The target is a DUF4314 domain-containing protein from a Deltaproteobacteria bacterium.

Target sequence: MIDVSLKGVRCRAAQEIPDIDGTIGAATEGTIAYELEGEGGQLVNVCWDDGTRSLVSSEEIVITDAVTWQ

Starting antibody Fv, numbered sequentially along each chain: VH: QVQLVQSGAEVKKPGSSVKVSCKASGYTSTKDGQHWVRQAPGQGLEWIGWIYPKFGVTEYNEKFKGKATITADESTNTAYMELSSLRSEDTAVYYCAREGSRDDEDYWGQGTLVTVSS VL: DIQMTQSPSTLSASVGDRVTITCRSSQSITLGGTNNFLEWYQQKPGKAPKLLIYKASNLQSGVPARFSGSGSGTEFTLTISSLQPDDFATYYCFQDWGKEYTFGQGTKVEVK

The two are predicted to dock like this:
Amino acid sequence: MIDVSLKGVRCRAAQEIPDIDGTIGAATEGTIAYELEGEGGQLVNVCWDDGTRSLVSSEEIVITDAVTWQ
Amino acid sequence: QVQLVQSGAEVKKPGSSVKVSCKASGYTSTKDGQHWVRQAPGQGLEWIGWIYPKFGVTEYNEKFKGKATITADESTNTAYMELSSLRSEDTAVYYCAREGSRDDEDYWGQGTLVTVSS
Amino acid sequence: DIQMTQSPSTLSASVGDRVTITCRSSQSITLGGTNNFLEWYQQKPGKAPKLLIYKASNLQSGVPARFSGSGSGTEFTLTISSLQPDDFATYYCFQDWGKEYTFGQGTKVEVK
Repeated sequence: MIDVSLKGVRCRAAQEIPDIDGTIGAATEGTIAYELEGEGGQLVNVCWDDGTRSLVSSEEIVITDAVTWQ
Repeated sequence: QVQLVQSGAEVKKPGSSVKVSCKASGYTSTKDGQHWVRQAPGQGLEWIGWIYPKFGVTEYNEKFKGKATITADESTNTAYMELSSLRSEDTAVYYCAREGSRDDEDYWGQGTLVTVSS
Repeated sequence: DIQMTQSPSTLSASVGDRVTITCRSSQSITLGGTNNFLEWYQQKPGKAPKLLIYKASNLQSGVPARFSGSGSGTEFTLTISSLQPDDFATYYCFQDWGKEYTFGQGTKVEVK
């Protein structure tokens, strides 16, 4: 059994995500800062490369770091 | 363009409570976090906590657990911070701010002075 | 929690000086060698803080190029290459590594 933390894992937006000045565009890259359990399932806090930070569902991102399950 | 407008200055007696509001005008993403920060006279900045209003999740600086309660009303784009059991040491300017600010004046509230004196 | 210690606490300088402020964290706030959970803020009396630098080294939009940031791990610096009259202010570092965030105690840059 492997227990994998997402903190520090690179990701990208899987779709456009609403933001104050517009939308975080699909494929925008970021780093997961931490995980939370929300009412509707797992949430991740993403620190986007442009300096913004969002709390999003795990379905709104795609992990881009290599995480190998052997 | 987003602006954060805070409620006005308050003068309070020790032992009472105060609730400071922070209203966002303009478009607001429900995924954005908001923090509260205080600054006592002549002192530095202290982070109090954050809230993500859409999900209702909060986190607090341990120093402020039991002292501060952060809430939000999505229907009015307004966040609130309530301070309980006020003491003279709670005299400070209280700021709200959006996480990941891009413009110092548009993403920080103007501050709310809370004065606690007998 | 993560403690953030700035030095110096007060700095006297003249227009045109190169100013360097350091910030030390009680643990590493860098992931992957390049992702720094460190911001720098400027605050003038009676005003809210203004973000200058995010991720230790990225200049916020509208911030003059004389400001720069560097560092990784536990030690970070803010540099003003040639101090201008508008730069006399208090500067804070800020970490957002985990769920709890911390400001440094501040560095006041004042006229010599």

All structures and effects on binding are a model's predictions, not measurements.

The first candidate is H:Y27E + H:F55Y (H: and L: mark the binder's heavy and light chains, and unprefixed residues are the target's). In the starting design, which serves as the template, H:Y27 rests against I20 and H:F55 against L43 and L55. The predicted binding outcome is a wash. The pose shifts, and the glutamate only grazes I20. The tyrosine keeps both leucine contacts and forms a backbone hydrogen bond with E39, but H:Y52 loses its bond to N45. Gains and losses may cancel, and the template stays.

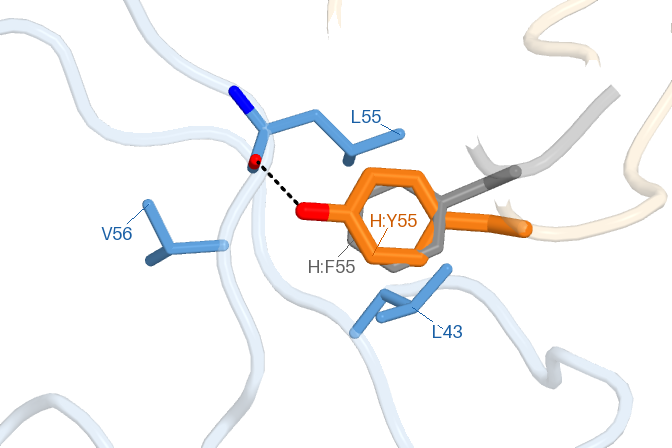
H:F55Y near L43, L55 and V56, with the old side chain gray, the new one orange and target residues blue. Throughout, dashed lines are the polar contacts of just the one model drawn; the text counts only contacts that most of the models share.

In L:L31R + L:Y101R, the leucine being replaced lies against K7 and G8, and the tyrosine hydrogen-bonds to R53. The pair is predicted to impair binding and is dropped. The model cannot place this candidate with confidence, so its contacts are unknown. Arginines near K7 and R53 could repel those positive residues, but neither mutation can be blamed individually.

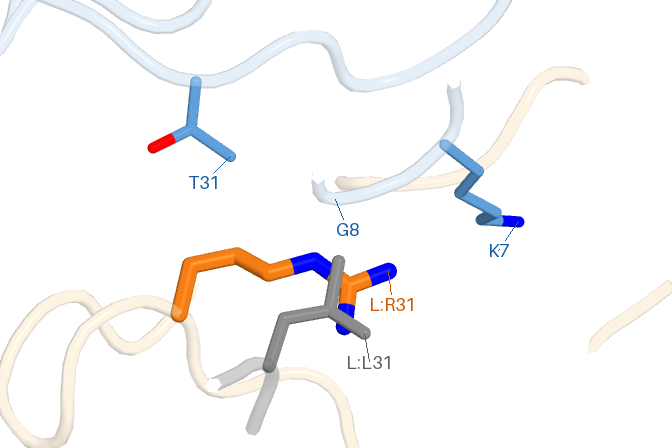
L:L31R with target residues K7, G8 and T31.

H:R102D reverses the charge of a CDR-H3 residue that forms salt bridges with D19 and D50 and touches T52. The mutation is predicted to be affinity-neutral and is not kept. The aspartate gives up those contacts and sits near the like-charged D21, while H:E99 loses its salt bridge with R53. The contacts do not explain why this costs so little.

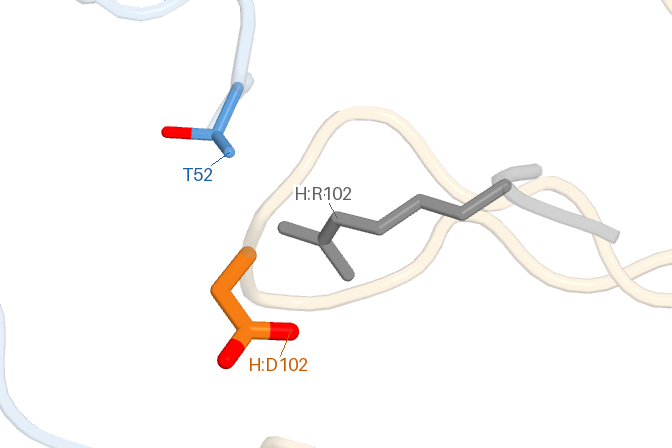
H:R102D near T52, with the old binder laid onto the new pose.

H:R102Y + H:Y107F replaces the same arginine, along with a tyrosine that just reaches D21. This candidate is expected to bind much as the template does, so the template stands. H:Y102 lies against D21 and T52, H:F107 finds no stable partner, and L:Y101 loses its bond to R53. Again the arginine's salt bridges seem dispensable, perhaps because exposed charges are nearly as well satisfied by water.

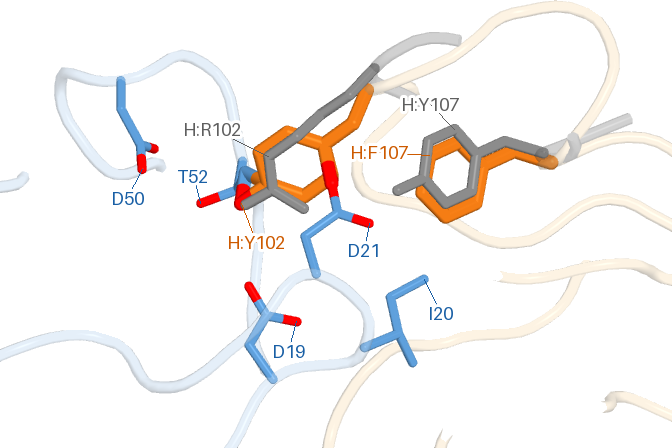
H:R102Y + H:Y107F with D19, I20, D21, D50 and T52.

H:Y27W + H:Y52V alters the CDR-H1 tyrosine on I20 and a CDR-H2 tyrosine that touches L55 and hydrogen-bonds to N45. Interaction with the target is predicted to be unaffected, and the pair is set aside. In a shifted pose, the tryptophan has no lasting contact, while the valine keeps L55 but cannot bond to N45. New contacts, including H:E59 against L36, may compensate.

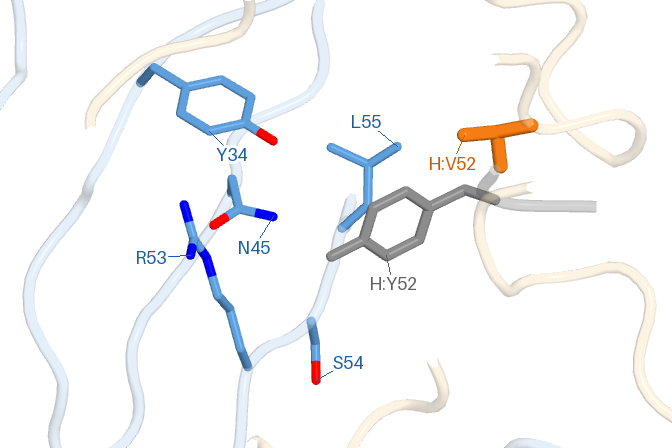
H:Y52V with Y34, N45, R53, S54 and L55.

H:S29G removes a CDR-H1 side chain that only brushes D19 and I20. Against the template, the computed outcome is neither a gain nor a loss, and the serine stays. Glycine still skims I20, while the hydrogen bonds from H:K31 to L55 and from L:Y101 to R53 disappear. The serine probably contributes little to begin with.

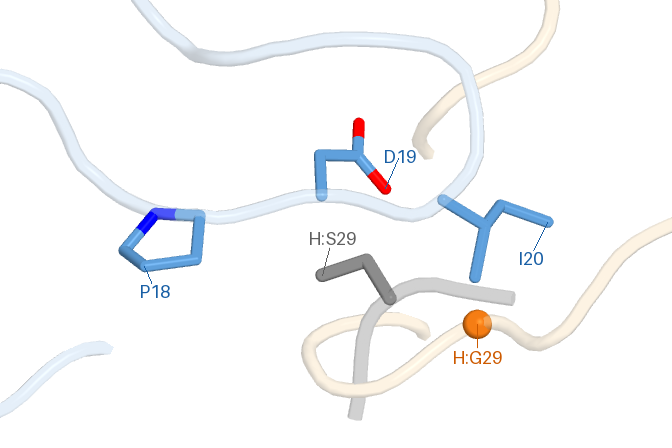
H:S29G beside P18, D19 and I20.

L:L31F puts an aromatic ring in place of the CDR-L1 leucine that touches K7 and G8. It probably makes no difference to predicted binding and is not adopted. The phenylalanine contacts only G8, and L:Y101 again lets go of R53. Glycine has no side chain, so the larger ring presumably finds little extra surface to cover here.

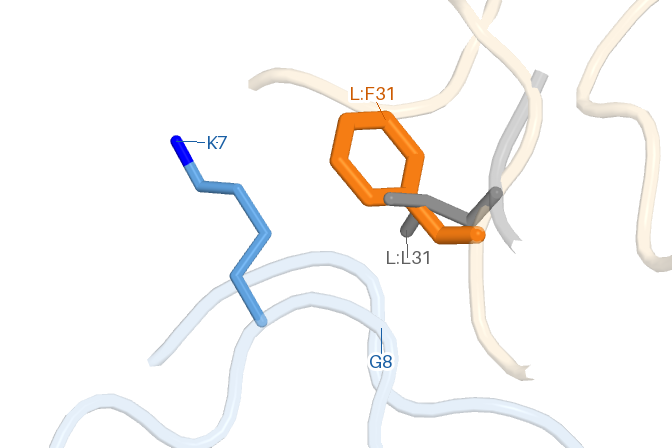
L:L31F beside K7 and G8.

H:Y27L + H:V57L changes the tyrosine on I20 and a CDR-H2 valine at the edge of L36 and L55. The prediction classes this candidate as affinity-neutral, leaving the template unchanged. H:L27 preserves the I20 contact, H:L57 settles against L36, and H:Y107 moves against D21. Leucine suits these nonpolar neighbours, but the added contact is apparently too modest to matter.

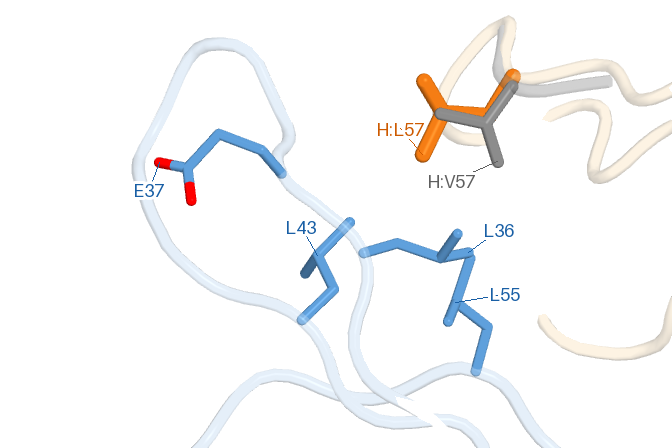
H:V57L with L36, E37, L43 and L55.

H:S29K places a long, positive side chain where serine makes glancing contact with D19 and I20. The variant is modelled as no different from the template in binding and is passed over. The lysine forms no salt bridge with D19 and merely grazes I20, while small contacts are traded elsewhere. As with glycine, the result suggests a peripheral position.

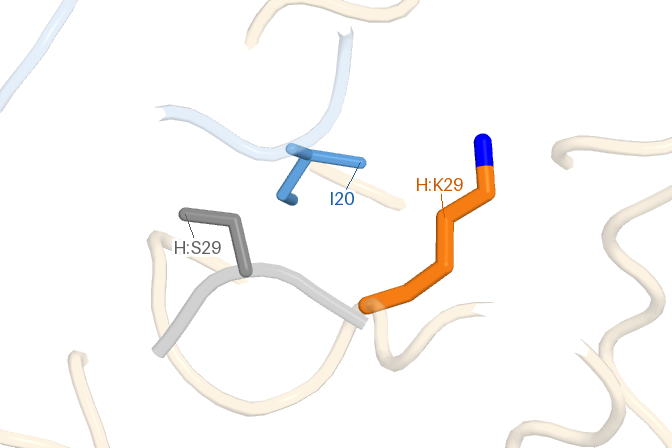
H:S29K near I20, with the old binder laid onto the new pose.

H:F55R + H:R98T replaces the phenylalanine on L43 and L55 and an arginine that leans on I20. Interaction with the target is expected to be about the same, and neither mutation is retained. H:R55 keeps the leucine contacts, adds V56, hydrogen-bonds to the L55 backbone and forms a salt bridge with E60. However, the pose shifts, H:T98 has no steady contact, H:E105 approaches the like-charged D21, and H:Y52 releases N45. These costs may offset the arginine's new interactions.

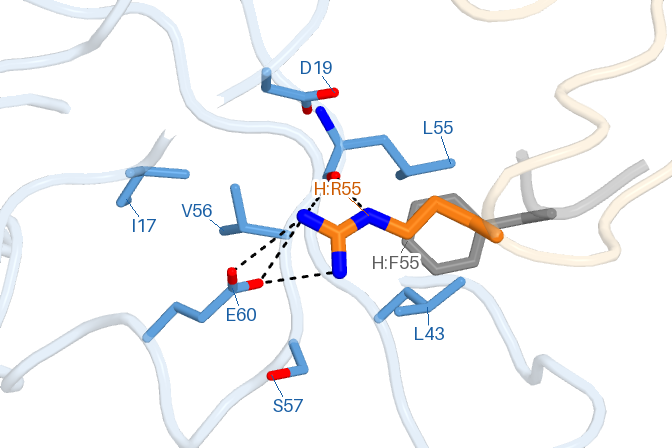
H:F55R with I17, L43, L55, V56, S57 and E60.

H:Y107W enlarges the CDR-H3 residue that only just meets D21. The predicted result is a wash, and the template keeps its tyrosine. Tryptophan makes no persistent contact with the target, much like phenylalanine before it. A bigger ring presumably offers little unless it has a surface to lie on.

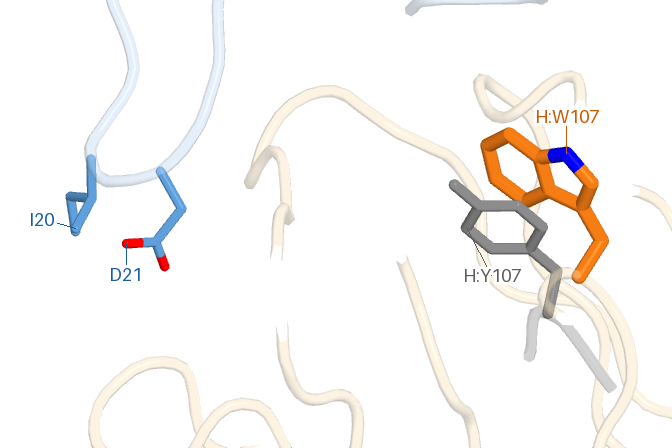
H:Y107W near I20 and D21.

H:K31R exchanges one positive residue for another in CDR-H1. The lysine touches I17, forms a salt bridge with E60 and shares a backbone-to-backbone hydrogen bond with L55. The mutation is predicted to improve binding, and this candidate becomes the template. Arginine keeps I17 and E60 and now uses its side chain to bond to the L55 backbone. Its guanidinium group has several hydrogen-bond donors, which plausibly lets it serve both polar partners at once. Elsewhere, L:L31 gains T31 and L:F37 gains R53, while H:Y52 loses its bond to N45.

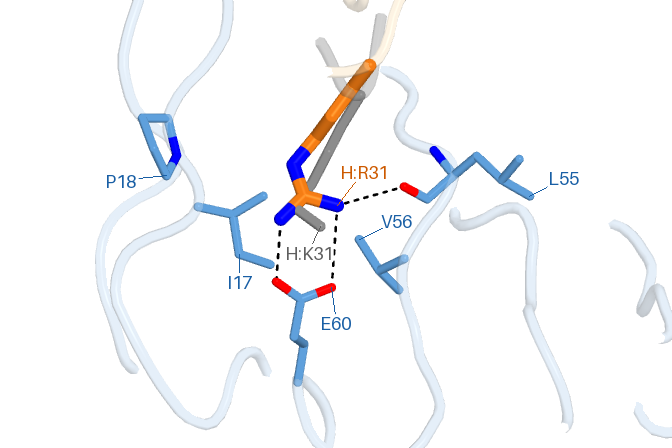
H:K31R with I17, P18, L55, V56 and E60.

H:G33Y + L:N35F introduces a ring into both CDR-H1 and CDR-L1. In the current template, the glycine has no regular contact and the asparagine only brushes C47. The pair is predicted to be strongly affinity-enhancing, and both mutations enter the template. H:Y33 hydrogen-bonds to Y34 and N45, while L:F35 lies across C47, D49 and G51. Nearby, L:L31 gains A33, and H:R31 trades I17 for P18. Both rings appear to fill underused space, one with a hydroxyl for polar partners and the other with a broad face for packing. Neither is tested alone, so the credit belongs to the pair.

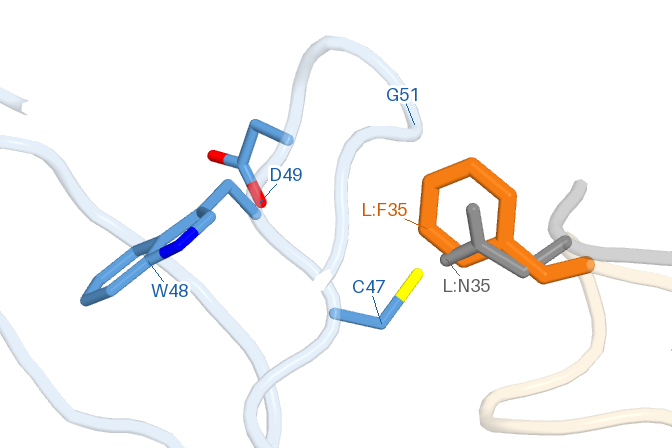
L:N35F with C47, W48, D49 and G51.

L:L31F now returns in a setting where the leucine touches T31 and A33 instead of K7 and G8. This variant is predicted to be a stronger binder than the template and replaces it. The phenylalanine keeps both contacts and extends to C47. In CDR-H3, H:S101 gains a backbone hydrogen bond to D19, and H:D103 gains a salt bridge with R53. The contrast with the earlier neutral result suggests that the intervening mutations have brought this position to a surface that can use a ring.

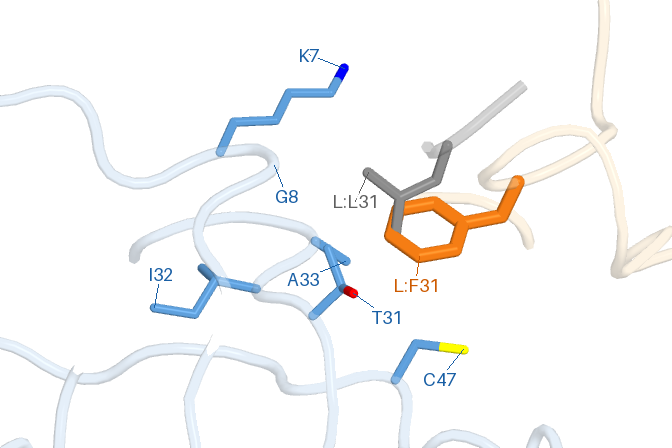
L:L31F with K7, G8, T31, I32, A33 and C47.

H:S101P changes a CDR-H3 serine that hydrogen-bonds to D19 through both its side chain and its backbone, and also pairs with the backbone of R53. Interaction with the target is predicted to be disfavoured, so the serine stays. Proline keeps the R53 bond but merely rests against D19, and H:Y107 loses contact with I20. Having neither a hydroxyl nor a backbone NH, proline cannot donate hydrogen bonds to the aspartate, which probably accounts for the loss.

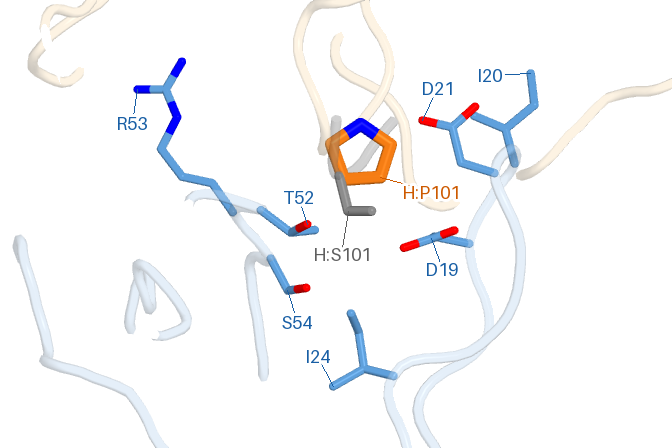
H:S101P with D19, I20, D21, T52, R53 and S54.

The best design overall carries H:K31R + H:G33Y + L:L31F + L:N35F. Its interface is modelled with confidence, and it is predicted to bind far better than the starting design.

Final sequence: VH: QVQLVQSGAEVKKPGSSVKVSCKASGYTSTRDYQHWVRQAPGQGLEWIGWIYPKFGVTEYNEKFKGKATITADESTNTAYMELSSLRSEDTAVYYCAREGSRDDEDYWGQGTLVTVSS VL: DIQMTQSPSTLSASVGDRVTITCRSSQSITFGGTFNFLEWYQQKPGKAPKLLIYKASNLQSGVPARFSGSGSGTEFTLTISSLQPDDFATYYCFQDWGKEYTFGQGTKVEVK

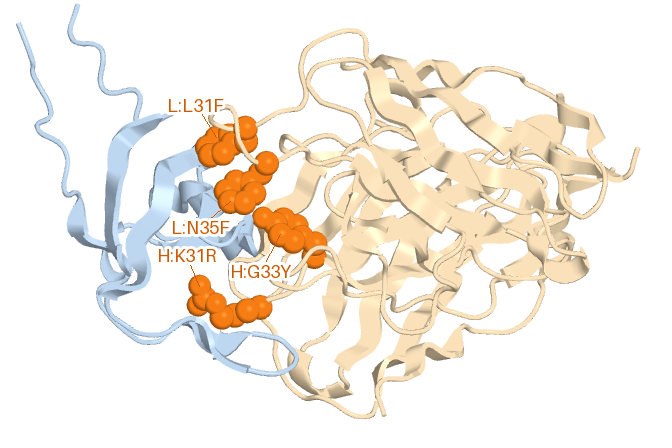
The whole final complex, with the target pale blue, the binder pale orange and side chains that differ from the start shown as orange spheres.

For this target, the predictions favour arginine at H:31 to engage E60 and the L55 backbone, and a hydrogen-bond donor such as serine at H:101 to meet D19. They also favour tyrosine at H:33, facing Y34 and N45, together with phenylalanine at L:35 over C47, D49 and G51. With these in place, phenylalanine at L:31 usefully covers T31, A33 and C47. Around them, the modelled interface rests on acidic residues at H:99, H:103 and L:96 that pair with R53, and on nonpolar CDR-H2 side chains at H:50, H:52, H:55 and H:57 that cover L36, L43 and L55.

The predictions argue against proline at H:101 and against introducing arginines at L:31 and L:101 together. The substitutions tried at H:27, H:29, H:102 and H:107, all on the starting design, bring no computed benefit. Added bulk appears to pay only where it meets a complementary surface, and that can change as other mutations accumulate.